# Reading an antibody interface on a Roadblock/LC7 domain protein

The target is a Roadblock/LC7 domain containing protein from *Trichomonas vaginalis*.

Target sequence: MSDIDAVLKNFGAQPGVIGSMVLKLNGQTVKSTFSDQETLKYAGLITEFVRKAKSSLENTLVSSPLNVIRIRSHKNEIIITPDNDYLLVVVQDASASP

Starting antibody, VH then VL, each numbered sequentially along its own chain: VH: EVQLQQSGPELVRPGASMKISCKASGYTFTNYRMNWVKQSHGKNLEWIGLIHSNGYGISYNQKFKGKATLTVDKSSSTAYMELLSLTSEDSAVYYCARESVSFEGLKRLDYWGQGTTLTVSS VL: QAVVTQESALTTSPGETVTLTCRSSTGAVADRYWVNWVQEKPDHLFTGLIGGDNNRIPGVPARFSGSLIGDKAALTITGAQTEDEAIYFCALAYKGRAVFGGGTKLTVL

Here is the predicted structure of the unmutated complex.
């Protein structure tokens, strides 16, 4: 809990960060800066997406751990960082090209 | 239903500091960001900064760094702005404004406080 | 350091359609900014109208709509009413910052 709070504070201090959440891989929300309704909706979608992404990489001949997923859409970006049994999800204003 | 009640008008001397409060009701305080806005002569609006009411984010207009300090008290659902080293140029009406942010990044400044008039005079 | 420009004043009549615009000195609004529109009525009464470029805030009359036209943001009032006489500000937000326009005074005669 205190370690998670420190992580959220660190990301929240970065310019352009809109919000963040920490999820378990099973879809359970640990902490979120979004509304309960938004959190419930996207926790399920994000965890399912990550599960499929990991499965797809395991189905290739390249057995590499998934370090980060970056999704860029209209004017914003979602960054998902798996860490053991947790997912750190950060939503921010879109940045310059990678 | 959603209400932002600001503290009353203030008359202060140059060089003083003062803190404006913005008490929120009718919603889950920690799920939203609070913006602060200055309206000076000529009715111009200047964005001062924002703070996420959960304590996990602050952003300031560079012009107001060192002048304004934003804080929140989650237990009382109250946002605060402290203005330091006041001069006559700080005389203005100050507003808090709630910002909803969706996961898709949509930003809406939906509800505003009634304003706090600050007069700095000797 | 963006300068946000709005018409200083516009006049319309009840029942007419009027469009207010908002432009940034740093480029096309659609490519860079999230747009909010805010109404100020007498005695410093501020009310949000539109956020996320075109999303009407709950409780705002359907005659208000937001759009992006060319390199500008636009607020359109379809069938203006006398109570719509007010000052309208746009706010452009990007990378954790926001800048307000100078406001448009709308007179409804």
């Amino acid at each position: 809990m205190s370690d998670i709070d420190a992580v959220l504070k660190n990301f929240g201090a970065q310019p352009g960060v809109i919000g963040s959440m920490v999820l378990k891989l099973n879809g359970q929300t640990v902490k979120s800066t979004f509304s309960d309704q938004e959190t419930l909706k996207y926790a399920g979608l994000i965890t399912e997406f990550v599960r499929k992404a990991k499965s797809s990489l395991e189905n290739t001949l390249v057995s590499s751990p998934l370090n980060v997923i970056r999704i860029r859409s209209h004017k914003n970006e979602i960054i998902i960082t798996p860490d053991n049994d947790y997912l750190l999800v950060v939503v921010q204003d879109a940045s310059a090209s990678p | 239903e959603v209400q932002l009640q600001q503290s009353g008008p203030e008359l202060v001397r140059p060089g003083a500091s003062m803190k404006i409060s913005c008490k929120a009701s009718g919603y889950t305080f920690t799920n939203y960001r609070m913006n602060w806005v200055k309206q000076s002569h000529g009715k111009n609006l200047e964005w001062i900064g924002l703070i996420h009411s959960n304590g996990y984010g602050i952003s300031y207009n560079q012009k107001f760094k060192g002048k304004a300090t934003l804080t929140v008290d989650k237990s009382s659902s109250t946002a605060y702005m402290e203005l330091l080293s006041l001069t006559s140029e700080d005389s203005a009406v100050y507003y808090c404004a709630r910002e909803s942010v969706s996961f898709e990044g949509l930003k809406r400044l939906d509800y505003w406080g009634q304003g706090t008039t600050l007069t700095v005079s000797s | 350091q963006a300068v946000v420009t709005q018409e200083s004043a516009l006049t319309t009549s009840p029942g007419e359609t009027v469009t207010l615009t908002c432009r940034s000195s740093t480029g096309a609004v659609a490519d860079r900014y999230w747009v909010n529109w805010v109404q100020e009525k007498p005695d410093h009464l501020f009310t949000g109208l539109i956020g996320g470029d075109n999303n009407r805030i709950p409780g705002v009359p359907a005659r208000f709509s937001g759009s992006l036209i060319g390199d500008k943001a636009a607020l359109t009032i379809t069938g203006a009413q006398t109570e719509d006489e007010a000052i309208y500000f746009c706010a452009l937000a990007y990378k954790g910052r926001a800048v307000f326009g100078g406001g448009t005074k709308l007179t409804v005669l």

Every structure and every binding effect described here is computed; none has been measured in the laboratory.

## 1. VH F103Y, VH E104D and VL G96A

As a result of VH F103Y, VH E104D and VL G96A together, predicted affinity toward the target is lost, and by a large margin. In the parent sequence, VH F103 sits in a greasy patch of the target formed by M21, F34, Y42, I46, I78, V89 and V91, and its backbone hydrogen-bonds to E38. Its neighbor VH E104 bonds to Y42, while the backbone of VL G96 bonds to D93. With all three mutations, the model no longer settles on a trustworthy placement of the antibody, so there are no new contacts to compare. One plausible inference is that tyrosine's polar hydroxyl is less at home than phenylalanine in such a nonpolar patch, but the three mutations come together and none can be singled out. The parent sequence stays as it is.

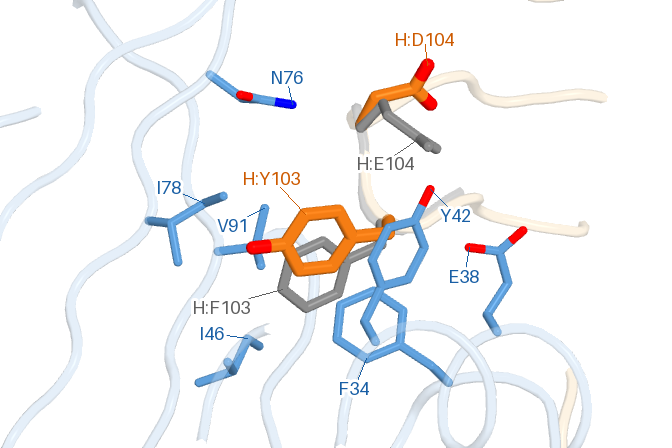
VH F103Y and E104D in close-up, with the old side chains gray, the new ones orange and the target's residues, among them F34, E38, Y42 and V91, blue. Only one of the repeated predictions is pictured each time, with dashes for its possible hydrogen bonds; a bond that most other predictions lack is treated as absent in the text.

## 2. VH G55M

VH G55M vs. the parent sequence: predicted to be equivalent. G55 lies in CDR-H2, at the edge of the interface, where it only grazes K9 of the target. Methionine is much longer and more hydrophobic than glycine, yet M55 still does no more than graze K9. The likely reason for the flat result is that the added side chain finds no partner on the target. The parent sequence is kept.

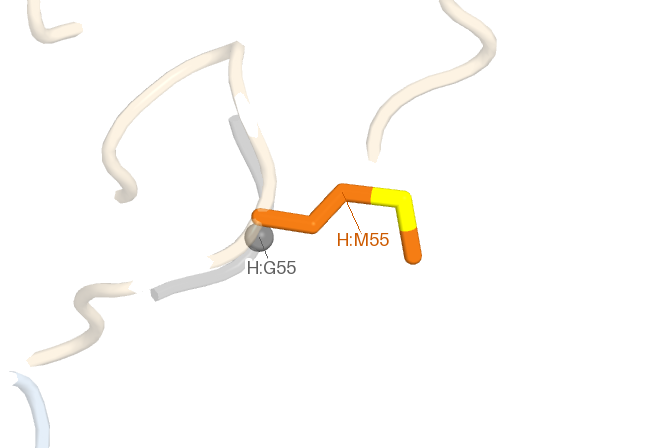
VH G55M in close-up, with no target residue near enough to be drawn.

## 3. VH V101Y

A change is made to CDR-H3 of the binder: VH V101Y. The predicted outcome for binding is no change. V101 rests against I18 of the target. Y101 keeps that contact, adds F34, and its side chain hydrogen-bonds to the backbone of T33. On paper this is a richer set of contacts, and they do not explain why the prediction fails to improve. It is a useful caution: counting interactions is not the same as ranking designs. The parent sequence again carries forward unchanged.

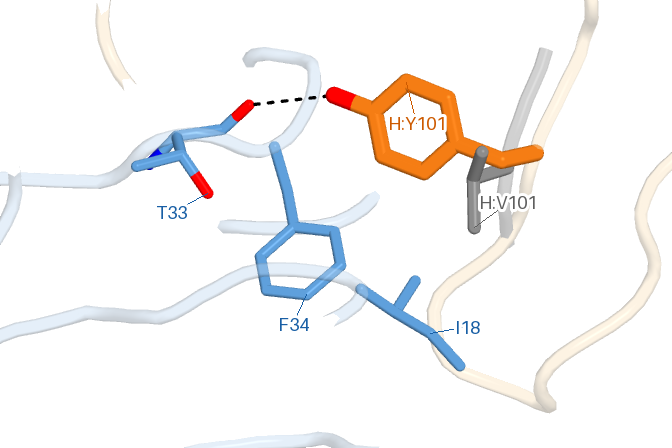
VH V101Y in close-up, with target residues I18, T33 and F34.

## 4. VH N31G and VH F103I

It seems that the variant with VH N31G and VH F103I binds the target more strongly than the parent sequence, according to the prediction. N31, in CDR-H1, sits against S35 of the target; G31 has no side chain to do so, but its backbone bonds to the backbone of S35. At position 103, isoleucine is smaller than phenylalanine and touches only Y42, giving up the wide hydrophobic contact and the backbone bond to E38. Elsewhere, VH Y32 now meets S35, V101 reaches F34, and E104 forms a salt bridge with K41 of the target. That pairing of opposite charges may help offset what position 103 gives up, though the two mutations cannot be separated. This design becomes the new parent sequence.

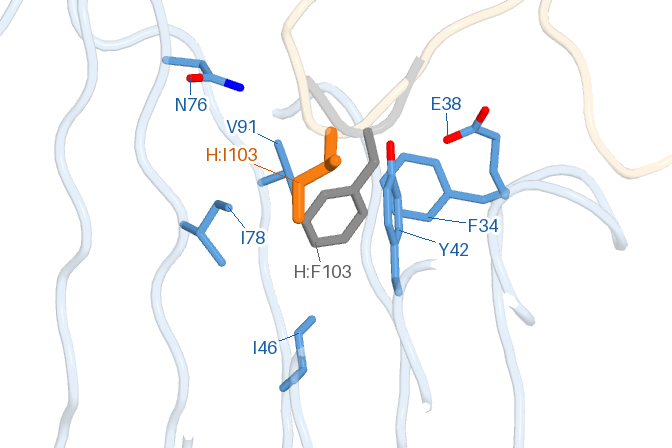
VH F103I in close-up, with target residues including F34, E38, Y42, I78 and V91.

## 5. VH G55D

Note re VH G55D: the prediction leaves affinity for the target as is. In the current parent sequence, G55 has no steady contact with the target. Aspartate brings a negative charge into the neighborhood of the target's positively charged K9, which sounds promising, but D55 merely brushes against it. The inference is that opposite charges contribute little here without a closer approach. The parent sequence is unchanged.

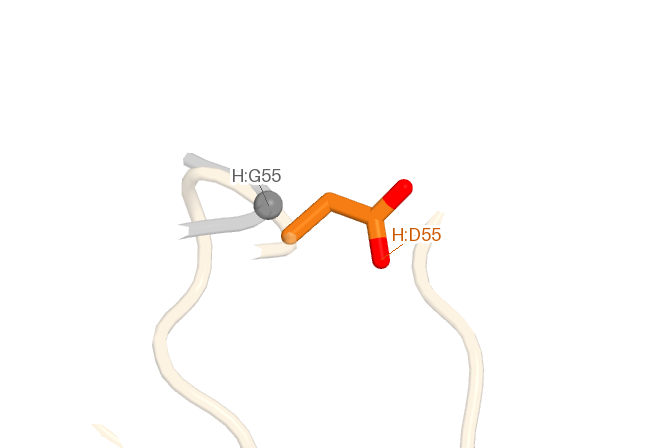
VH G55D in close-up, with no target residue near enough to be drawn.

## 6. VL A30V, VL Y94F and VL K95R

As a result of VL A30V, VL Y94F and VL K95R, predicted affinity toward the target is neither gained nor lost. At position 30 in CDR-L1, the backbone bond to H74 of the target survives the change. In CDR-L3, Y94 only skims D93, S95 and A96, whereas F94 rests against D93. K95 bonds to D93 through its backbone and touches A96; R95 keeps the bond but trades A96 for G16. VL W34 also gains a contact with N76. Since arginine preserves lysine's positive charge and the backbone bonds persist, a similar result is reasonable, although opposing effects among the three mutations could be hidden. The parent sequence stays.

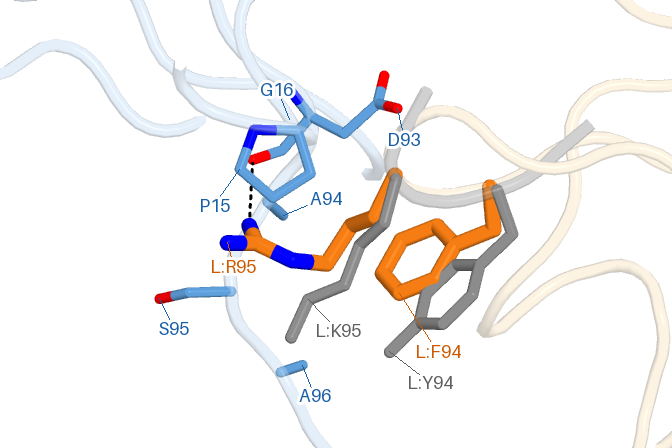
VL Y94F and K95R in close-up, with target residues P15, G16, D93, A94, S95 and A96.

## 7. VH V101F, VL A93V and VL G96K

VH V101F, VL A93V and VL G96K vs. the parent sequence: predicted to be stronger. V101 touches I18 and F34 of the target; the larger, aromatic F101 touches both and adds T33. VL position 93 has no steady contact before or after. The most visible change is at VL 96, where glycine only grazes G16 and D93. K96 extends a side chain that hydrogen-bonds to the backbones of G12, Q14 and V17, while its own backbone pairs with that of P15. Nearby, VL K95 settles against P15 and G16, and the side chain of VH R33 bonds to the backbone of I18. A long, polar side chain plausibly suits this loop's exposed backbone, but the gain belongs to the trio, not to any one mutation. This design is the new parent sequence.

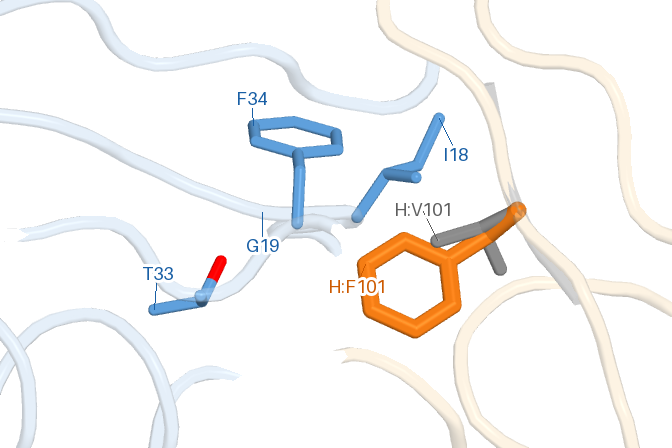
VH V101F in close-up, with target residues I18, G19, T33 and F34.

## 8. VH S102T

A change is made to the binder: VH S102T. The predicted outcome for binding is no change. S102 lies in the middle of CDR-H3 and lightly grazes I18, F34, E38 and V91 of the target. Threonine, one methyl group larger and still carrying a hydroxyl, rests against E38. The mutation is small and conservative, which probably accounts for the flat result. The parent sequence is kept.

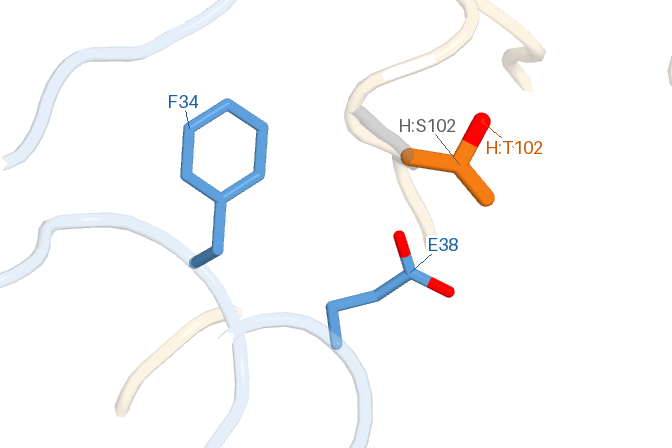
VH S102T in close-up, with target residues F34 and E38.

## 9. VH G105M, VL R32K and VL K96A

It seems that the variant with VH G105M, VL R32K and VL K96A binds the target far less strongly than the parent sequence, as modelled. G105 sits close to I18, N76 and V91 of the target without firmly touching them, and VL R32 has no steady contact. VL K96, by contrast, bonds to the backbones of G12, Q14 and V17. The modelled antibody no longer finds a dependable position on the target, so the new contacts cannot be read. Alanine's short, nonpolar side chain cannot make K96's hydrogen bonds, which may contribute, but G105M also swaps the smallest residue for a bulky one, and the mutations are not separated. The parent sequence remains in place.

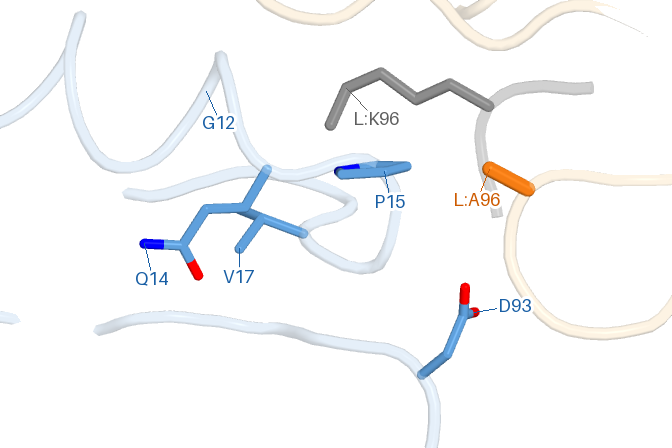
VL K96A in close-up, with target residues G12, Q14, P15, V17 and D93.

## 10. VH K107Q

Note re VH K107Q: it is predicted to improve affinity for the target. K107, near the end of CDR-H3, rests against I18 and forms a salt bridge with D93 of the target. Glutamine is uncharged, so the salt bridge goes, while the contact with I18 stays. On the light chain, K96 now also sits against P15 and V17. Losing a salt bridge would ordinarily lead one to expect a lower predicted affinity, so the contacts do not really explain this result. What can be inferred is that a positive charge is not required at this position. Because the mutation is made alone, the predicted gain is its own, and this design becomes the parent sequence.

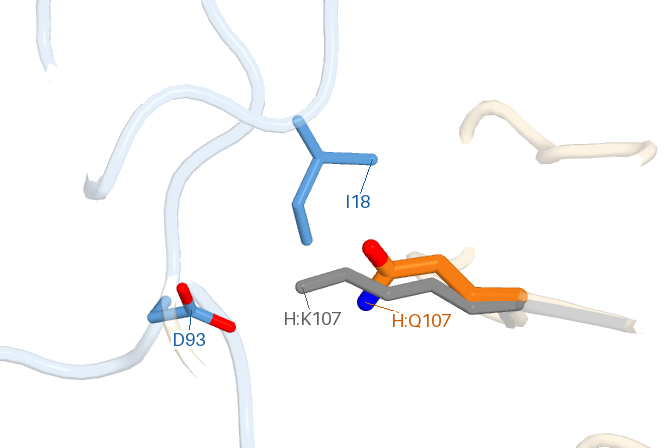
VH K107Q in close-up, with target residues I18 and D93.

## 11. VH G31E, VH R33S and VH F101L

As a result of VH G31E, VH R33S and VH F101L, predicted affinity toward the target is lost, and heavily. E31 replaces a backbone pairing with S35 by contacts to S35 and D36, including a side-chain bond to the backbone of D36. It also places its negative charge near that of D36, a likely source of repulsion. S33 loses R33's bond to the backbone of I18, and L101 keeps I18 and F34 but not T33. VH H52 and Q107 each lose a contact as well. Any of the three mutations could be responsible. The parent sequence is unchanged.

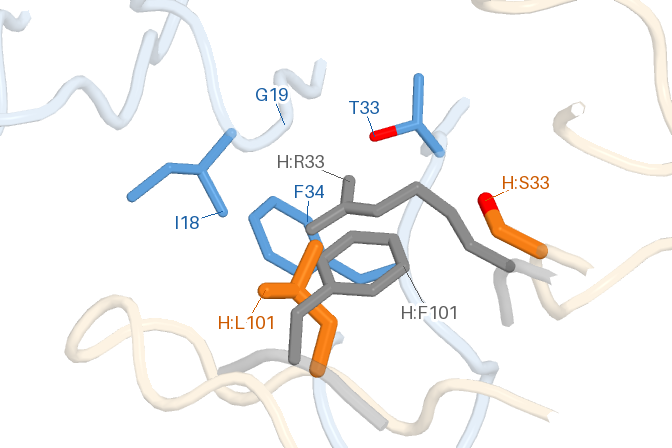
VH R33S and F101L in close-up, with target residues I18, G19, T33 and F34.

## 12. VH F101P

VH F101P vs. the parent sequence: predicted to be far weaker. F101 lies against I18, T33 and F34 of the target. With proline there, the model cannot place the antibody convincingly, and this time a single mutation is responsible. Proline lacks the aromatic ring and stiffens the backbone, so it is probably a poor fit for this part of CDR-H3. The parent sequence stays.

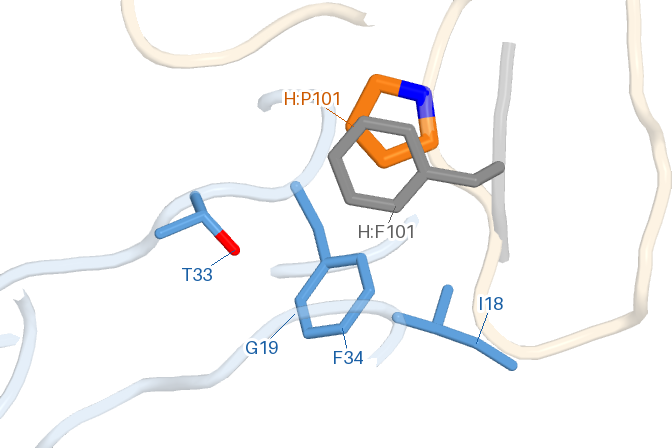
VH F101P in close-up, with target residues I18, G19, T33 and F34.

## 13. VH R33V

A change is made to CDR-H1 of the binder: VH R33V. The predicted outcome for binding is a steep decline. The side chain of R33 hydrogen-bonds to the backbone of I18 in the target. Valine's hydrocarbon side chain cannot form such a bond, and V33 has no steady contact at all. On the light chain, K95 lets go of G16, and K96 no longer rests against P15 or V17. The lost polar contact is the likeliest reason, and here the mutation stands alone. The parent sequence is retained.

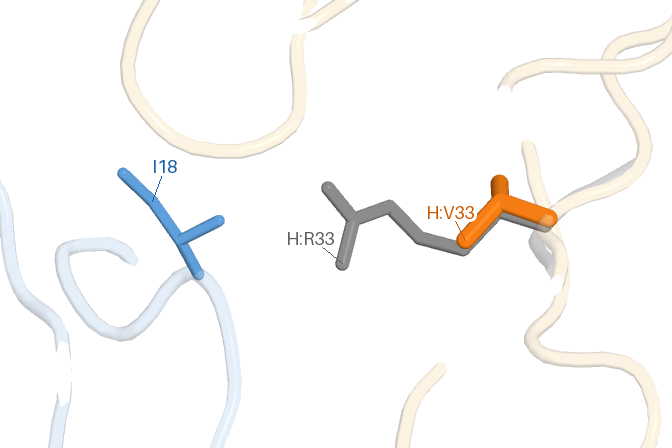
VH R33V in close-up, with target residue I18.

## 14. VH G57N

It seems that the VH G57N variant binds the target about as strongly as the parent sequence, by prediction. G57, in CDR-H2, only grazes G12 of the target. N57 sits against G12 and its side chain bonds to the backbone of K9. Meanwhile its neighbor Y56 gives up a hydrogen bond to D5 and contacts with L8 and T33. The new polar contact may simply be paid for by the old ones. The parent sequence carries on.

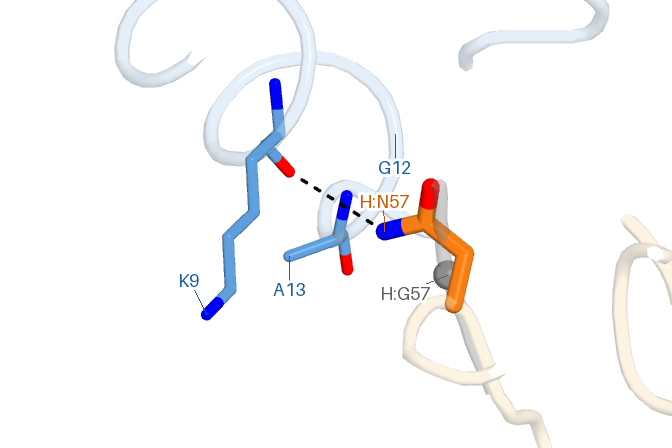
VH G57N in close-up, with target residues K9, G12 and A13.

## 15. VL R32G and VL Y33D

Note re VL R32G and VL Y33D: together they are predicted to weaken affinity for the target. R32 only grazes K75, and G32 has no steady contact. Y33 bonds to K75 through its backbone; D33 instead forms a salt bridge with K75, an apt match of charges. VH E104 also pairs with K41, and VH Q107 bonds to D93. Against this, VL W34 loses K75, Y94 loses D93 and K95 loses G16. The inference is that a new salt bridge does not make up for the light chain's lost contacts, though the two mutations are not separated. The parent sequence stays.

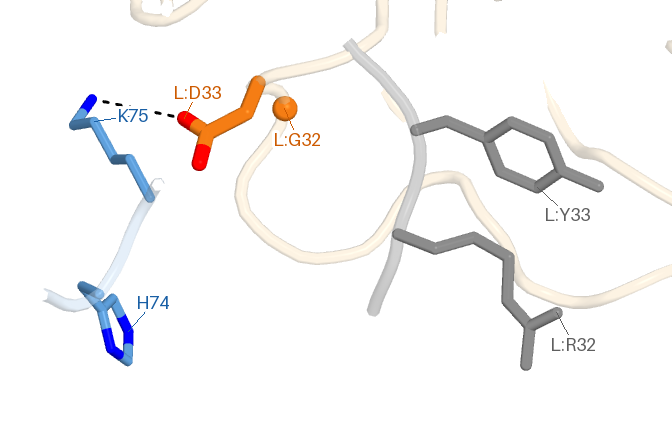
VL R32G and Y33D in close-up, with the old binder laid onto the new pose and target residues H74 and K75.

## 16. VH G31N and VH F101V

As a result of VH G31N and VH F101V, predicted affinity toward the target is lost by a large margin. Both residues match the starting antibody, but their surroundings have since changed. N31 touches S32 and bonds to D36, and VH T28 and Y32 also bond to D36. V101 keeps F34, loses I18 and T33, and pairs its backbone with that of S35. Farther away, VH Y56 loses D5 and T33, and Q107 loses I18. Valine's smaller side chain may cover the target less well than phenylalanine, but the pair cannot be split. The parent sequence is unchanged.

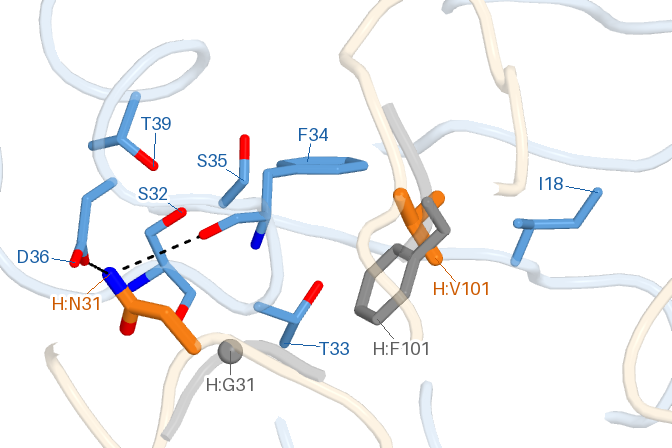
VH G31N and F101V in close-up, with target residues including I18, T33, F34, S35 and D36.

## The final design

The best design is the one reached with VH K107Q. It differs from the starting antibody by VH N31G, V101F, F103I and K107Q and by VL A93V and G96K, and is predicted to bind far more strongly.

Final antibody, VH then VL: VH: EVQLQQSGPELVRPGASMKISCKASGYTFTGYRMNWVKQSHGKNLEWIGLIHSNGYGISYNQKFKGKATLTVDKSSSTAYMELLSLTSEDSAVYYCARESFSIEGLQRLDYWGQGTTLTVSS VL: QAVVTQESALTTSPGETVTLTCRSSTGAVADRYWVNWVQEKPDHLFTGLIGGDNNRIPGVPARFSGSLIGDKAALTITGAQTEDEAIYFCALVYKKRAVFGGGTKLTVL

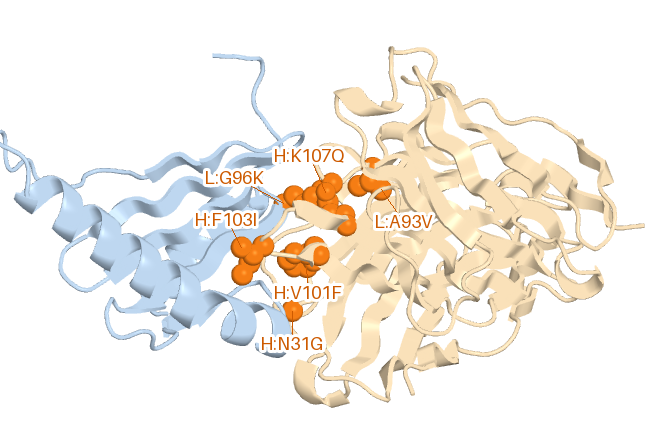
The whole final complex, with the target pale blue, the binder pale orange and the side chains that differ from the start shown as orange spheres.

## What this target wants from a binder

The predictions favor a heavy chain that covers the target's I18, T33 and F34. At VH 101 they favor phenylalanine and speak clearly against proline; leucine and valine also fare badly in the later background, but only alongside other mutations. At VH 33 they favor arginine, whose side chain can bond to the backbone of I18; valine alone is costly.

VH 103 sits by M21, F34 and Y42 and appears to want a nonpolar side chain. Isoleucine arrives with a gain and tyrosine with a loss, each in company. Glycine at VH 31 is favored on similarly shared evidence, with glutamate and asparagine both appearing in poor combinations near D36. At VH 107, uncharged glutamine is preferred to lysine, even at the cost of a salt bridge.

On the light chain, lysine at VL 96 looks valuable for reaching the backbones of G12, Q14 and V17, though it is never tested alone. Aspartate at VL 33, paired with glycine at VL 32, is best avoided despite its salt bridge with K75. VH 55, 57 and 102 tolerate the substitutions tried, without reward. Above all, the predictions favor keeping contacts that work together over adding an isolated one.